Designing a minibinder against a DUF4864 domain-containing protein from Alphaproteobacteria

Target sequence: MDNAGAAILVRTTLSALNDANRTGNYTVFRDLAAPGFRDANSAARLAEQFADLRGRNLNLAPVAVIAPQFTLPPTIDQRGMLRMAGIFPTRPLQVTFQMLFSRNGDEWRLIGIAVDTPPAPANS

Starting binder: MSEREELRAKLRELRAEIAEDASSEDSEELSDAVEALAEMAKENPEDSLLLSMVDIFLEAFEAKRQ

The predicted pose of the binder on its target:
Amino acid sequence: MDNAGAAILVRTTLSALNDANRTGNYTVFRDLAAPGFRDANSAARLAEQFADLRGRNLNLAPVAVIAPQFTLPPTIDQRGMLRMAGIFPTRPLQVTFQMLFSRNGDEWRLIGIAVDTPPAPANS
Amino acid sequence: MSEREELRAKLRELRAEIAEDASSEDSEELSDAVEALAEMAKENPEDSLLLSMVDIFLEAFEAKRQ
Repeated sequence: MDNAGAAILVRTTLSALNDANRTGNYTVFRDLAAPGFRDANSAARLAEQFADLRGRNLNLAPVAVIAPQFTLPPTIDQRGMLRMAGIFPTRPLQVTFQMLFSRNGDEWRLIGIAVDTPPAPANS
Repeated sequence: MSEREELRAKLRELRAEIAEDASSEDSEELSDAVEALAEMAKENPEDSLLLSMVDIFLEAFEAKRQ
């Protein structure tokens, strides 16, 4: 997978999470994920997992237009798992991500995710 | 036992439980994910967000068992 395809996948995943955080409805986010993720994570559990981000009114919409900076190149391991990690250099908070995708037919579907919003550097 | 060794031990335990439930259509996918997470945690022991991803993954299965 090239960096453009990887960036699309990261952006669409975060966009779905943003919609879930804005609505409190995690069923679509869950159903877009890999079967293993979906079966391990009820929509209610995902709402608990992301409650802190939602309570901070985090807006992930800027990731649609700002290019990610991958901290590791997108890598497919020997099991066919796609690993991605990086930063969207947004302000006043950056968006950092760790994501793991499983190959499901012709699609990559989310099977692991963590997101954080550290402060952007004071002077850029 | 270090926090990283605890997470790896929990991942190994989860992999064994997934293998016992061989009838699940997603068991191979989950086993592959557990192994990938274990390798990522080993290769990046200082990456707190990655370790959070591992911990969150493990918590989903711990919650189901209770």

Every structure and binding effect described here is computed rather than measured.

Which direction does predicted binding move with the binder replacements Ala22→Pro and Leu37→Ala? Sharply downward. Loop residue Ala22 has no lasting target contact, while Leu37, in helix 2, rests against the target's Leu100. The candidate cannot be placed reliably. Lost hydrophobic contact or a stiffened loop could be responsible.

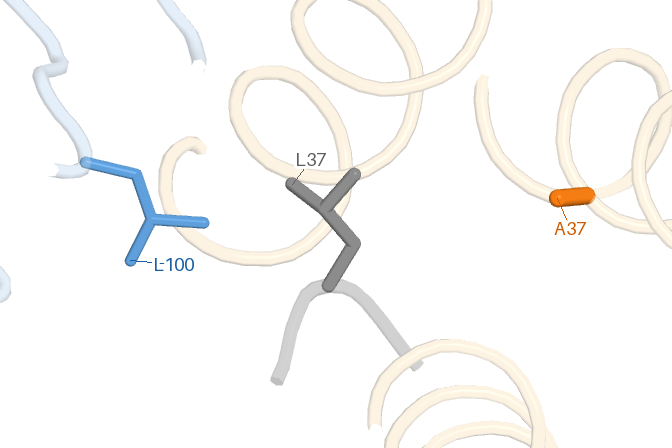
Leu37→Ala beside target Leu100, overlaid on the parent's pose, with the old side chain gray, the new one orange and target residues blue. Here and below, any dashes link polar atoms that lie close in one sampled model; only those that persist from model to model count as bonds in the text.

How would Phe61→Met change the interaction with the target? It likely wouldn't change it. The helix 3 ring lies against the target's Ala40, which methionine only grazes, and the binder's Glu59 loses a backbone hydrogen bond to target Arg45. Neither contact seems essential.

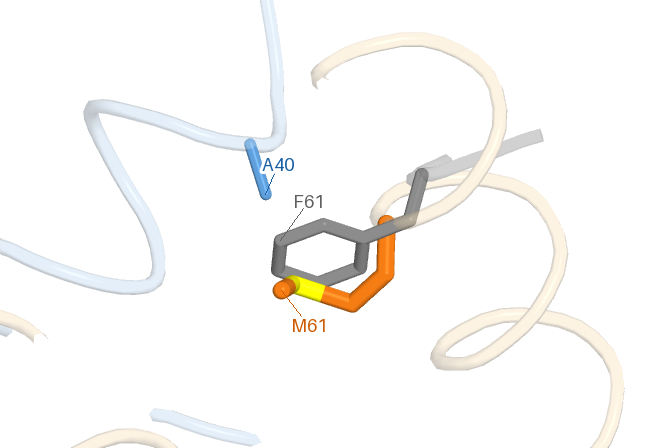
Phe61→Met near target Ala40.

What consequence does Lys64→Arg have for binding? Essentially none is predicted. Lysine, late in helix 3, hydrogen bonds to the backbone of the target's Asp39. Arginine keeps the positive charge but leans on target Ala40 instead, apparently an even trade.

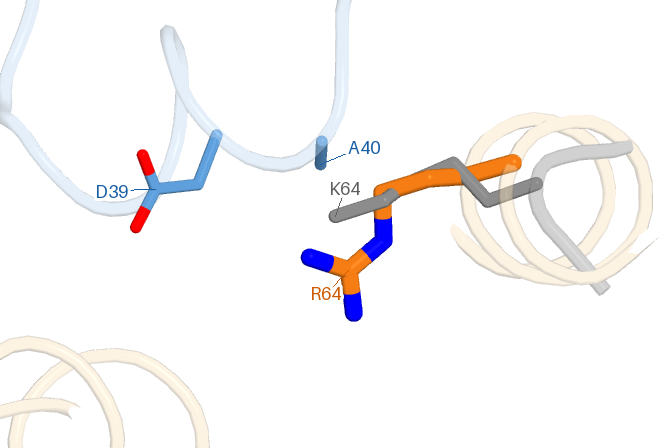
Lys64→Arg with target Asp39 and Ala40.

Which way does modelled binding move with Glu35→Tyr, Glu39→Trp and Lys64→His? Steeply downward. In the parent sequence, both helix 2 glutamates form salt bridges with the target's Arg79, although Glu39 also lies near the like-charged target Asp77. Aromatic rings cannot keep those bridges, which may be why no dependable complex emerges, though the Lys64 replacement could contribute.

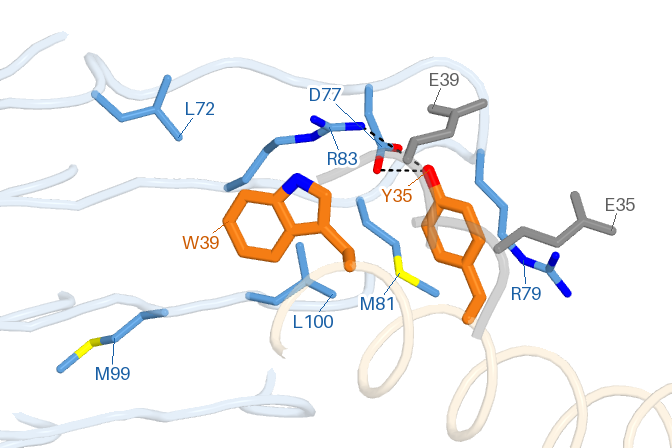
Glu35→Tyr and Glu39→Trp among target residues including Asp77, Arg79 and Arg83.

How would Asp32→Val, Glu35→Trp and Ile56→Thr change the interaction? They are predicted to weaken it greatly. Asp32 touches the target's Arg79 and Met81, Glu35 pairs with Arg79, and Ile56, in helix 3, meets target Gln49. The candidate's position is uncertain, but removing two acids beside an arginine while adding bulk is a plausible cause.

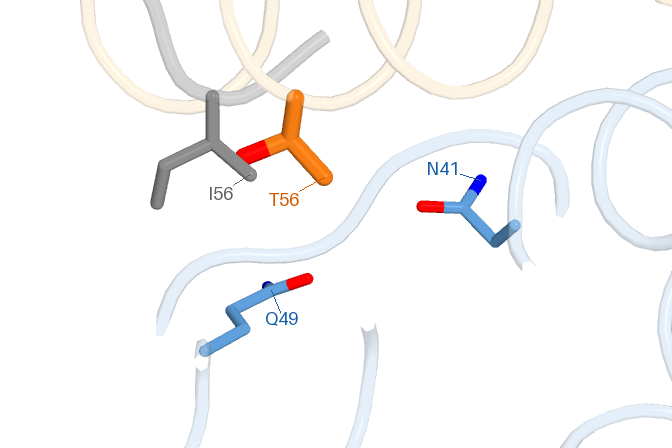
Ile56→Thr near target Asn41 and Gln49, overlaid on the parent's pose.

What consequence does Arg65→Asn have for binding? Computed binding is about unchanged. Neither side chain holds a lasting target contact from this end of helix 3, so the lost charge probably matters little.

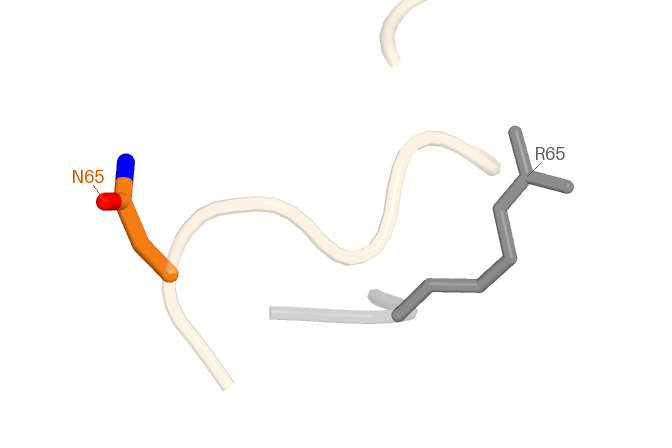
Arg65→Asn, with the old binder overlaid on the new pose and no target residue near enough to draw.

Where does predicted binding go with Glu59→Asp and Lys64→Gln? Nowhere; it stays about flat. Glu59 forms a salt bridge and a backbone hydrogen bond with the target's Arg45, which the shorter aspartate scarcely reaches. Gln64 exchanges the hydrogen bond to target Asp39 for contact with Ala40. A new backbone hydrogen bond from binder Ile56 to Arg45 may compensate.

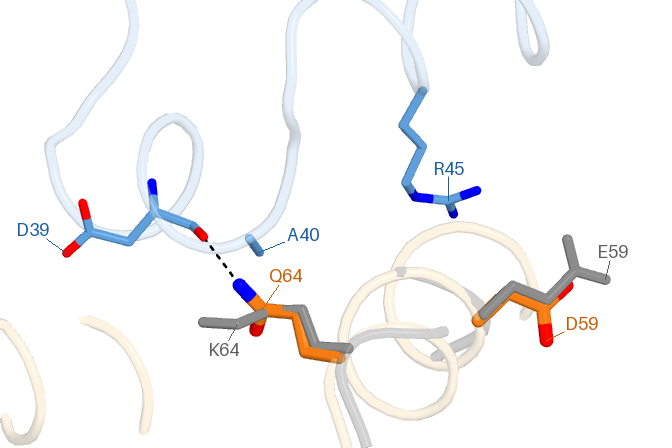
Glu59→Asp and Lys64→Gln with target Asp39, Ala40 and Arg45.

How would Leu37→Met change the interaction? Hardly at all, by prediction. Methionine preserves the hydrophobic contact with the target's Leu100, and binder Met40 joins it, while binder Glu35 loses its salt bridge to Arg79. Either sizeable nonpolar side chain seems to serve.

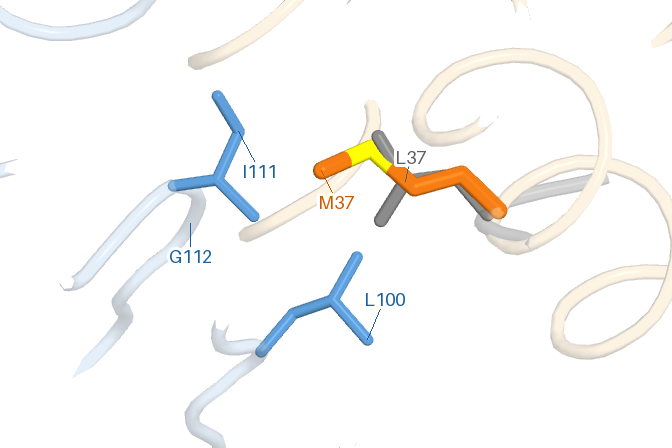
Leu37→Met with target Leu100, Ile111 and Gly112.

What consequence do Asp26→Asn, Asp32→Ala and Glu35→Asp have for binding? Predicted binding becomes stronger, and this candidate becomes the parent sequence. Early in helix 2, Asp26 sits against the target's Pro35 and Gly36, close to the negative Asp39. Neutral asparagine keeps the contacts and hydrogen bonds to Asp39. Ala32 still touches target Arg79 and Met81, and Asp35 touches Arg79 without the salt bridge. Binder Glu59 loses its backbone hydrogen bond. Relief of charge repulsion is a reasonable explanation, but no replacement is tested alone.

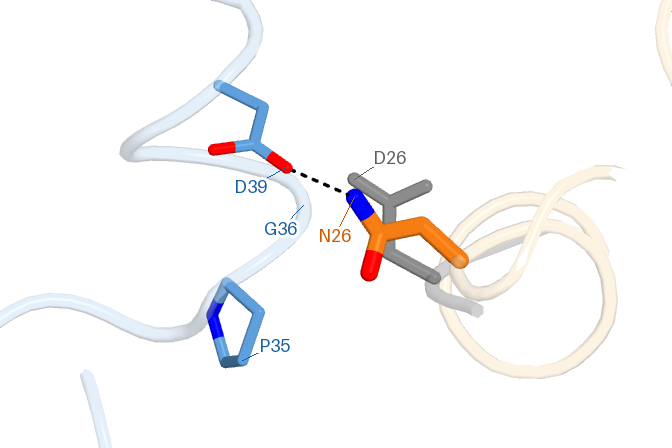
Asp26→Asn with target Pro35, Gly36 and Asp39.

Which direction does computed binding move with Ala36→Lys, Leu50→His and Ser52→Asn? Far downward. Ala36 nestles against the target's Met81 and Leu100, while in helix 3 Leu50 meets target Gln98 and Ser52 brushes Ala114. No trustworthy arrangement is found. A long, charged lysine may suit that nonpolar patch poorly, though the other replacements share the suspicion.

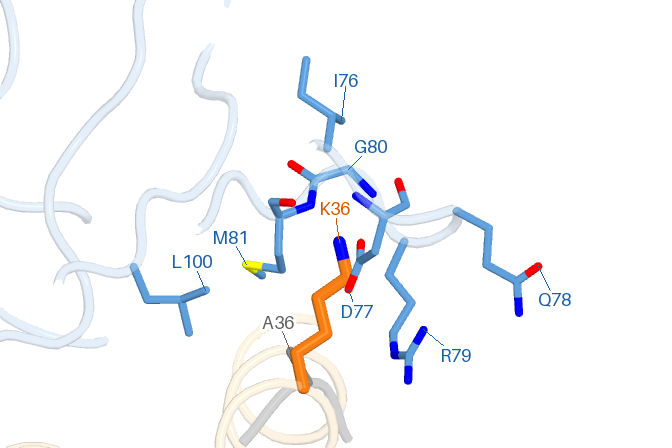
Ala36→Lys near target Arg79, Met81 and Leu100, overlaid on the parent's pose.

How would Ala33→Trp and Leu50→Met change the interaction? They are expected to weaken it severely. Tryptophan keeps alanine's contact with the target's Ile111, but Met50 leaves target Gln98 and only skims Gly112 and Ile113. The binder shifts: its Leu37, Asp47 and Leu49 lose contacts with target Leu100, Gln98 and Thr96, respectively, while its Met40 gains Gln98 and its Glu43 pairs with Arg83. The double ring may be too large, although Met50 could also drive the shift.

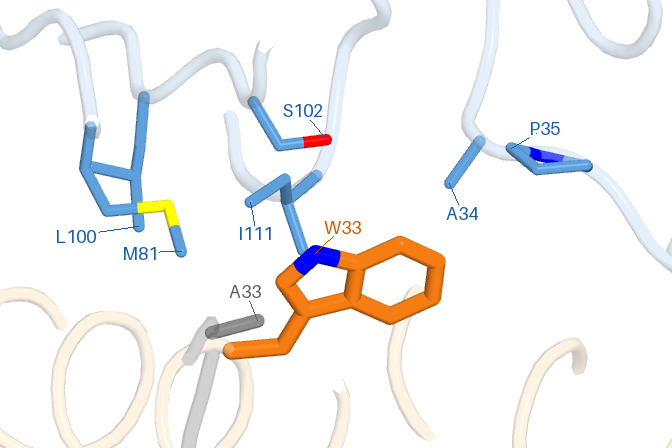
Ala33→Trp among target residues including Met81, Leu100 and Ile111.

What consequence does Met40→Leu have for binding? Next to none is predicted. This helix 2 methionine touches the target's Arg83 and Leu100, and leucine retains only Arg83. Binder Ala32 also leaves Arg79, but binder Met53 reaches Leu100 and Asp47 gains a salt bridge to Arg83, perhaps balancing the losses.

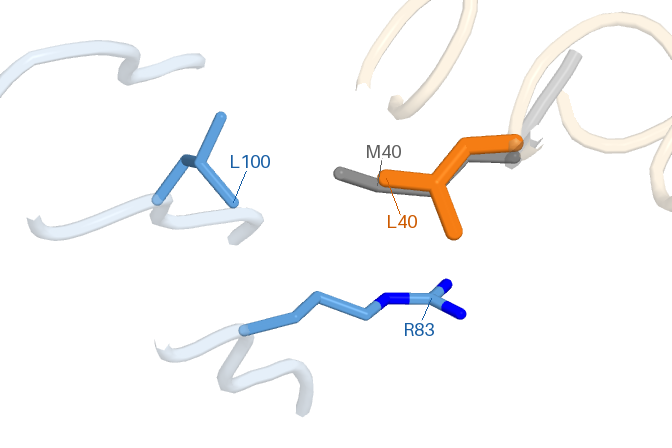
Met40→Leu with target Arg83 and Leu100.

Which way does modelled binding move with Ala33→Leu and Ala36→Gln? Strongly downward. The two alanines face the target's nonpolar Ile111, Met81 and Leu100, and the candidate has no well-defined placement. As with lysine, a long polar side chain at 36 may be the trouble, but leucine's part is unknown.

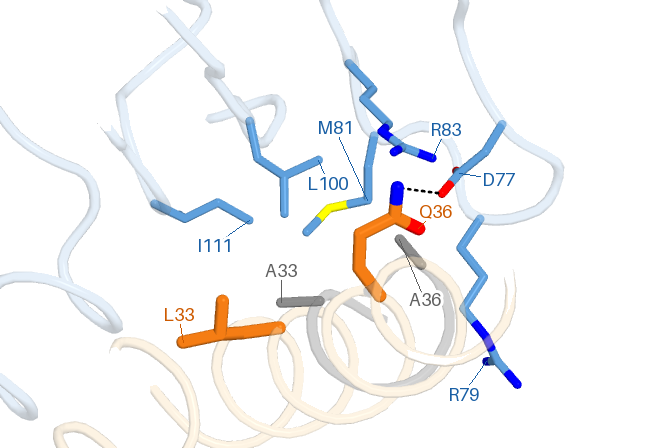
Ala33→Leu and Ala36→Gln near target Met81, Leu100 and Ile111.

How would Ser52→Gly change the interaction? It likely wouldn't change it. Both residues make only glancing contact with the target's Ala114, so the serine hydroxyl seems to add little.

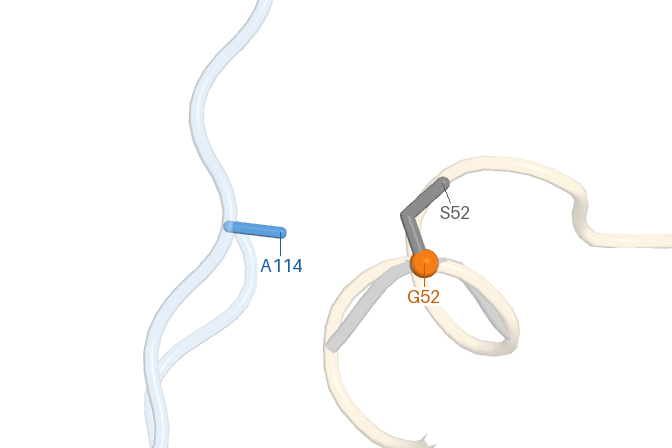
Ser52→Gly near target Ala114.

What consequence does Ala36→Val have for binding? Predicted binding stays much the same. Valine keeps the contacts with target Met81 and Leu100 and adds Arg79, with which binder Asp35 now forms a salt bridge. A compact nonpolar residue appears to fit, though the added contacts bring no clear gain.

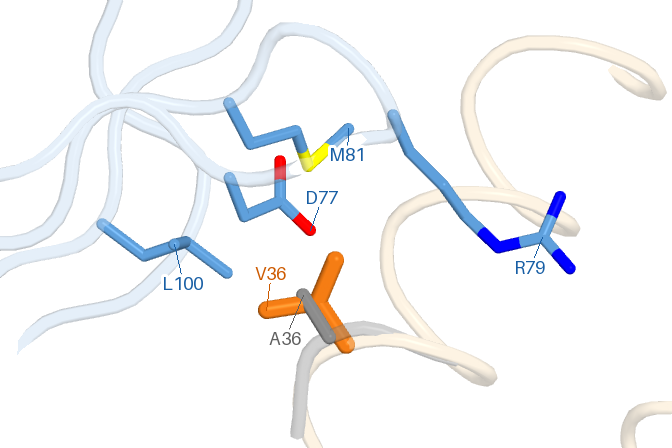
Ala36→Val with target Asp77, Arg79, Met81 and Leu100.

Which direction does predicted binding move with Ala33→Phe? Upward, and the replacement is carried forward. Alanine touches only the target's Ile111, whereas the phenyl ring also reaches Leu100 and Gly112. Binder Asn26 gains a hydrogen bond to the target's Pro35 backbone, and Asp47 loses one to Gln98. At target Arg79, binder Glu28 and Ser31 take over from Asp35 and Glu39. The ring probably fills nonpolar space left empty by alanine. Size alone is no guide, since the tryptophan and leucine candidates fare badly, each with a second replacement.

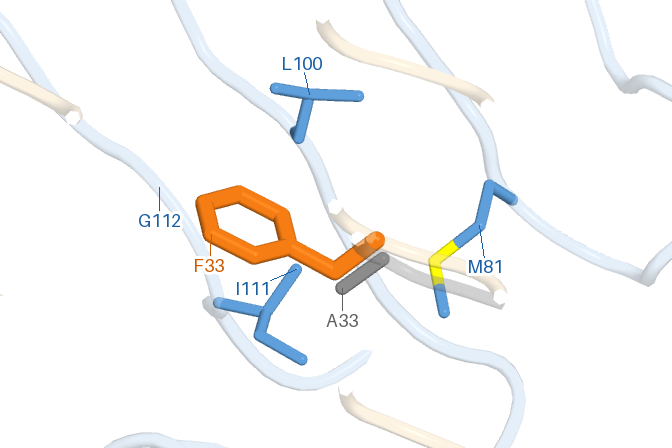
Ala33→Phe with target Met81, Leu100, Ile111 and Gly112.

How would Asn44→Thr and Leu49→Ala change the interaction? They are predicted to strengthen it, and both are kept. Loop residue Asn44 hydrogen bonds to the target's Gln98, while threonine has no lasting contact. In helix 3, Ala49 keeps leucine's contact with Gln98 but gives up target Ala114, and binder Leu50 also leaves Gln98. These losses do not explain the gain, and neither replacement can be credited alone.

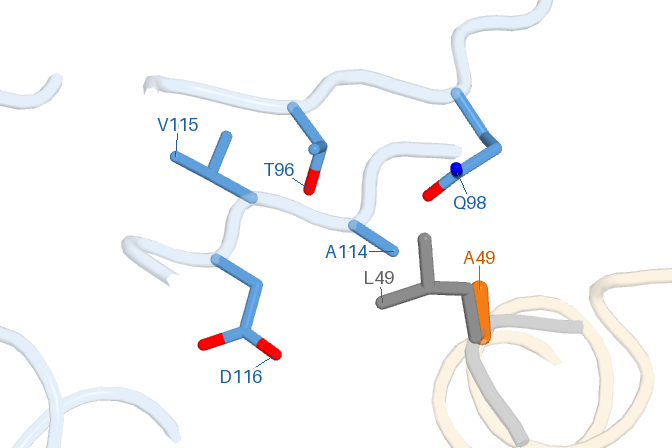
Leu49→Ala near target Thr96, Gln98 and Ala114.

The best design carries Asp26→Asn, Asp32→Ala, Ala33→Phe, Glu35→Asp, Asn44→Thr and Leu49→Ala. It is predicted to bind far better than the starting binder, with a confidently modelled interface.

Final binder: MSEREELRAKLRELRAEIAEDASSENSEELSAFVDALAEMAKETPEDSALLSMVDIFLEAFEAKRQ

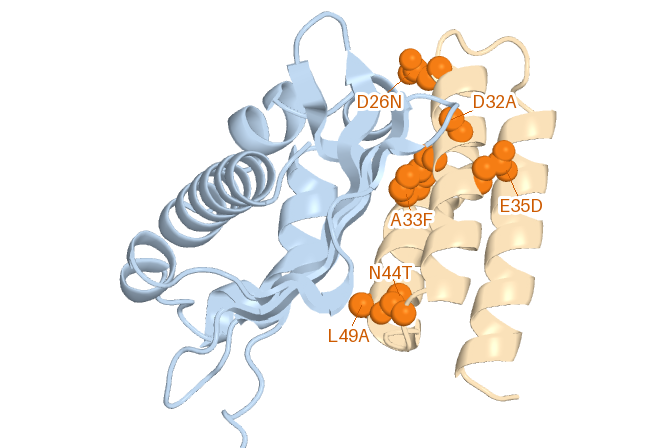
The final complex, with the target pale blue, the binder pale orange and side chains that differ from the start as orange spheres.

The predictions favor a nonpolar core over the target's Leu100, Ile111 and Gly112, built from the binder's Phe33, leucine or methionine at 37 and 40, and Met53. Binder position 36, beside target Met81, suits a compact alanine or valine.

Around that core, the favored design has polar partners. Binder Asn26 hydrogen bonds to target Asp39 and Pro35, and Glu29, never varied, to Gly36, Ser102 and Asn104. Binder Ser31 and Asp35 engage target Arg79, while Glu43 pairs with Arg83 and Glu59 with Arg45. Binder positions 52, 59, 61, 64 and 65 tolerate change.

The predictions disfavor candidates with long polar residues at binder position 36, aromatics replacing the acids near target Arg79, tryptophan or leucine at 33, or alanine at 37. Each of these appears only alongside other replacements, so they are cautions rather than established causes.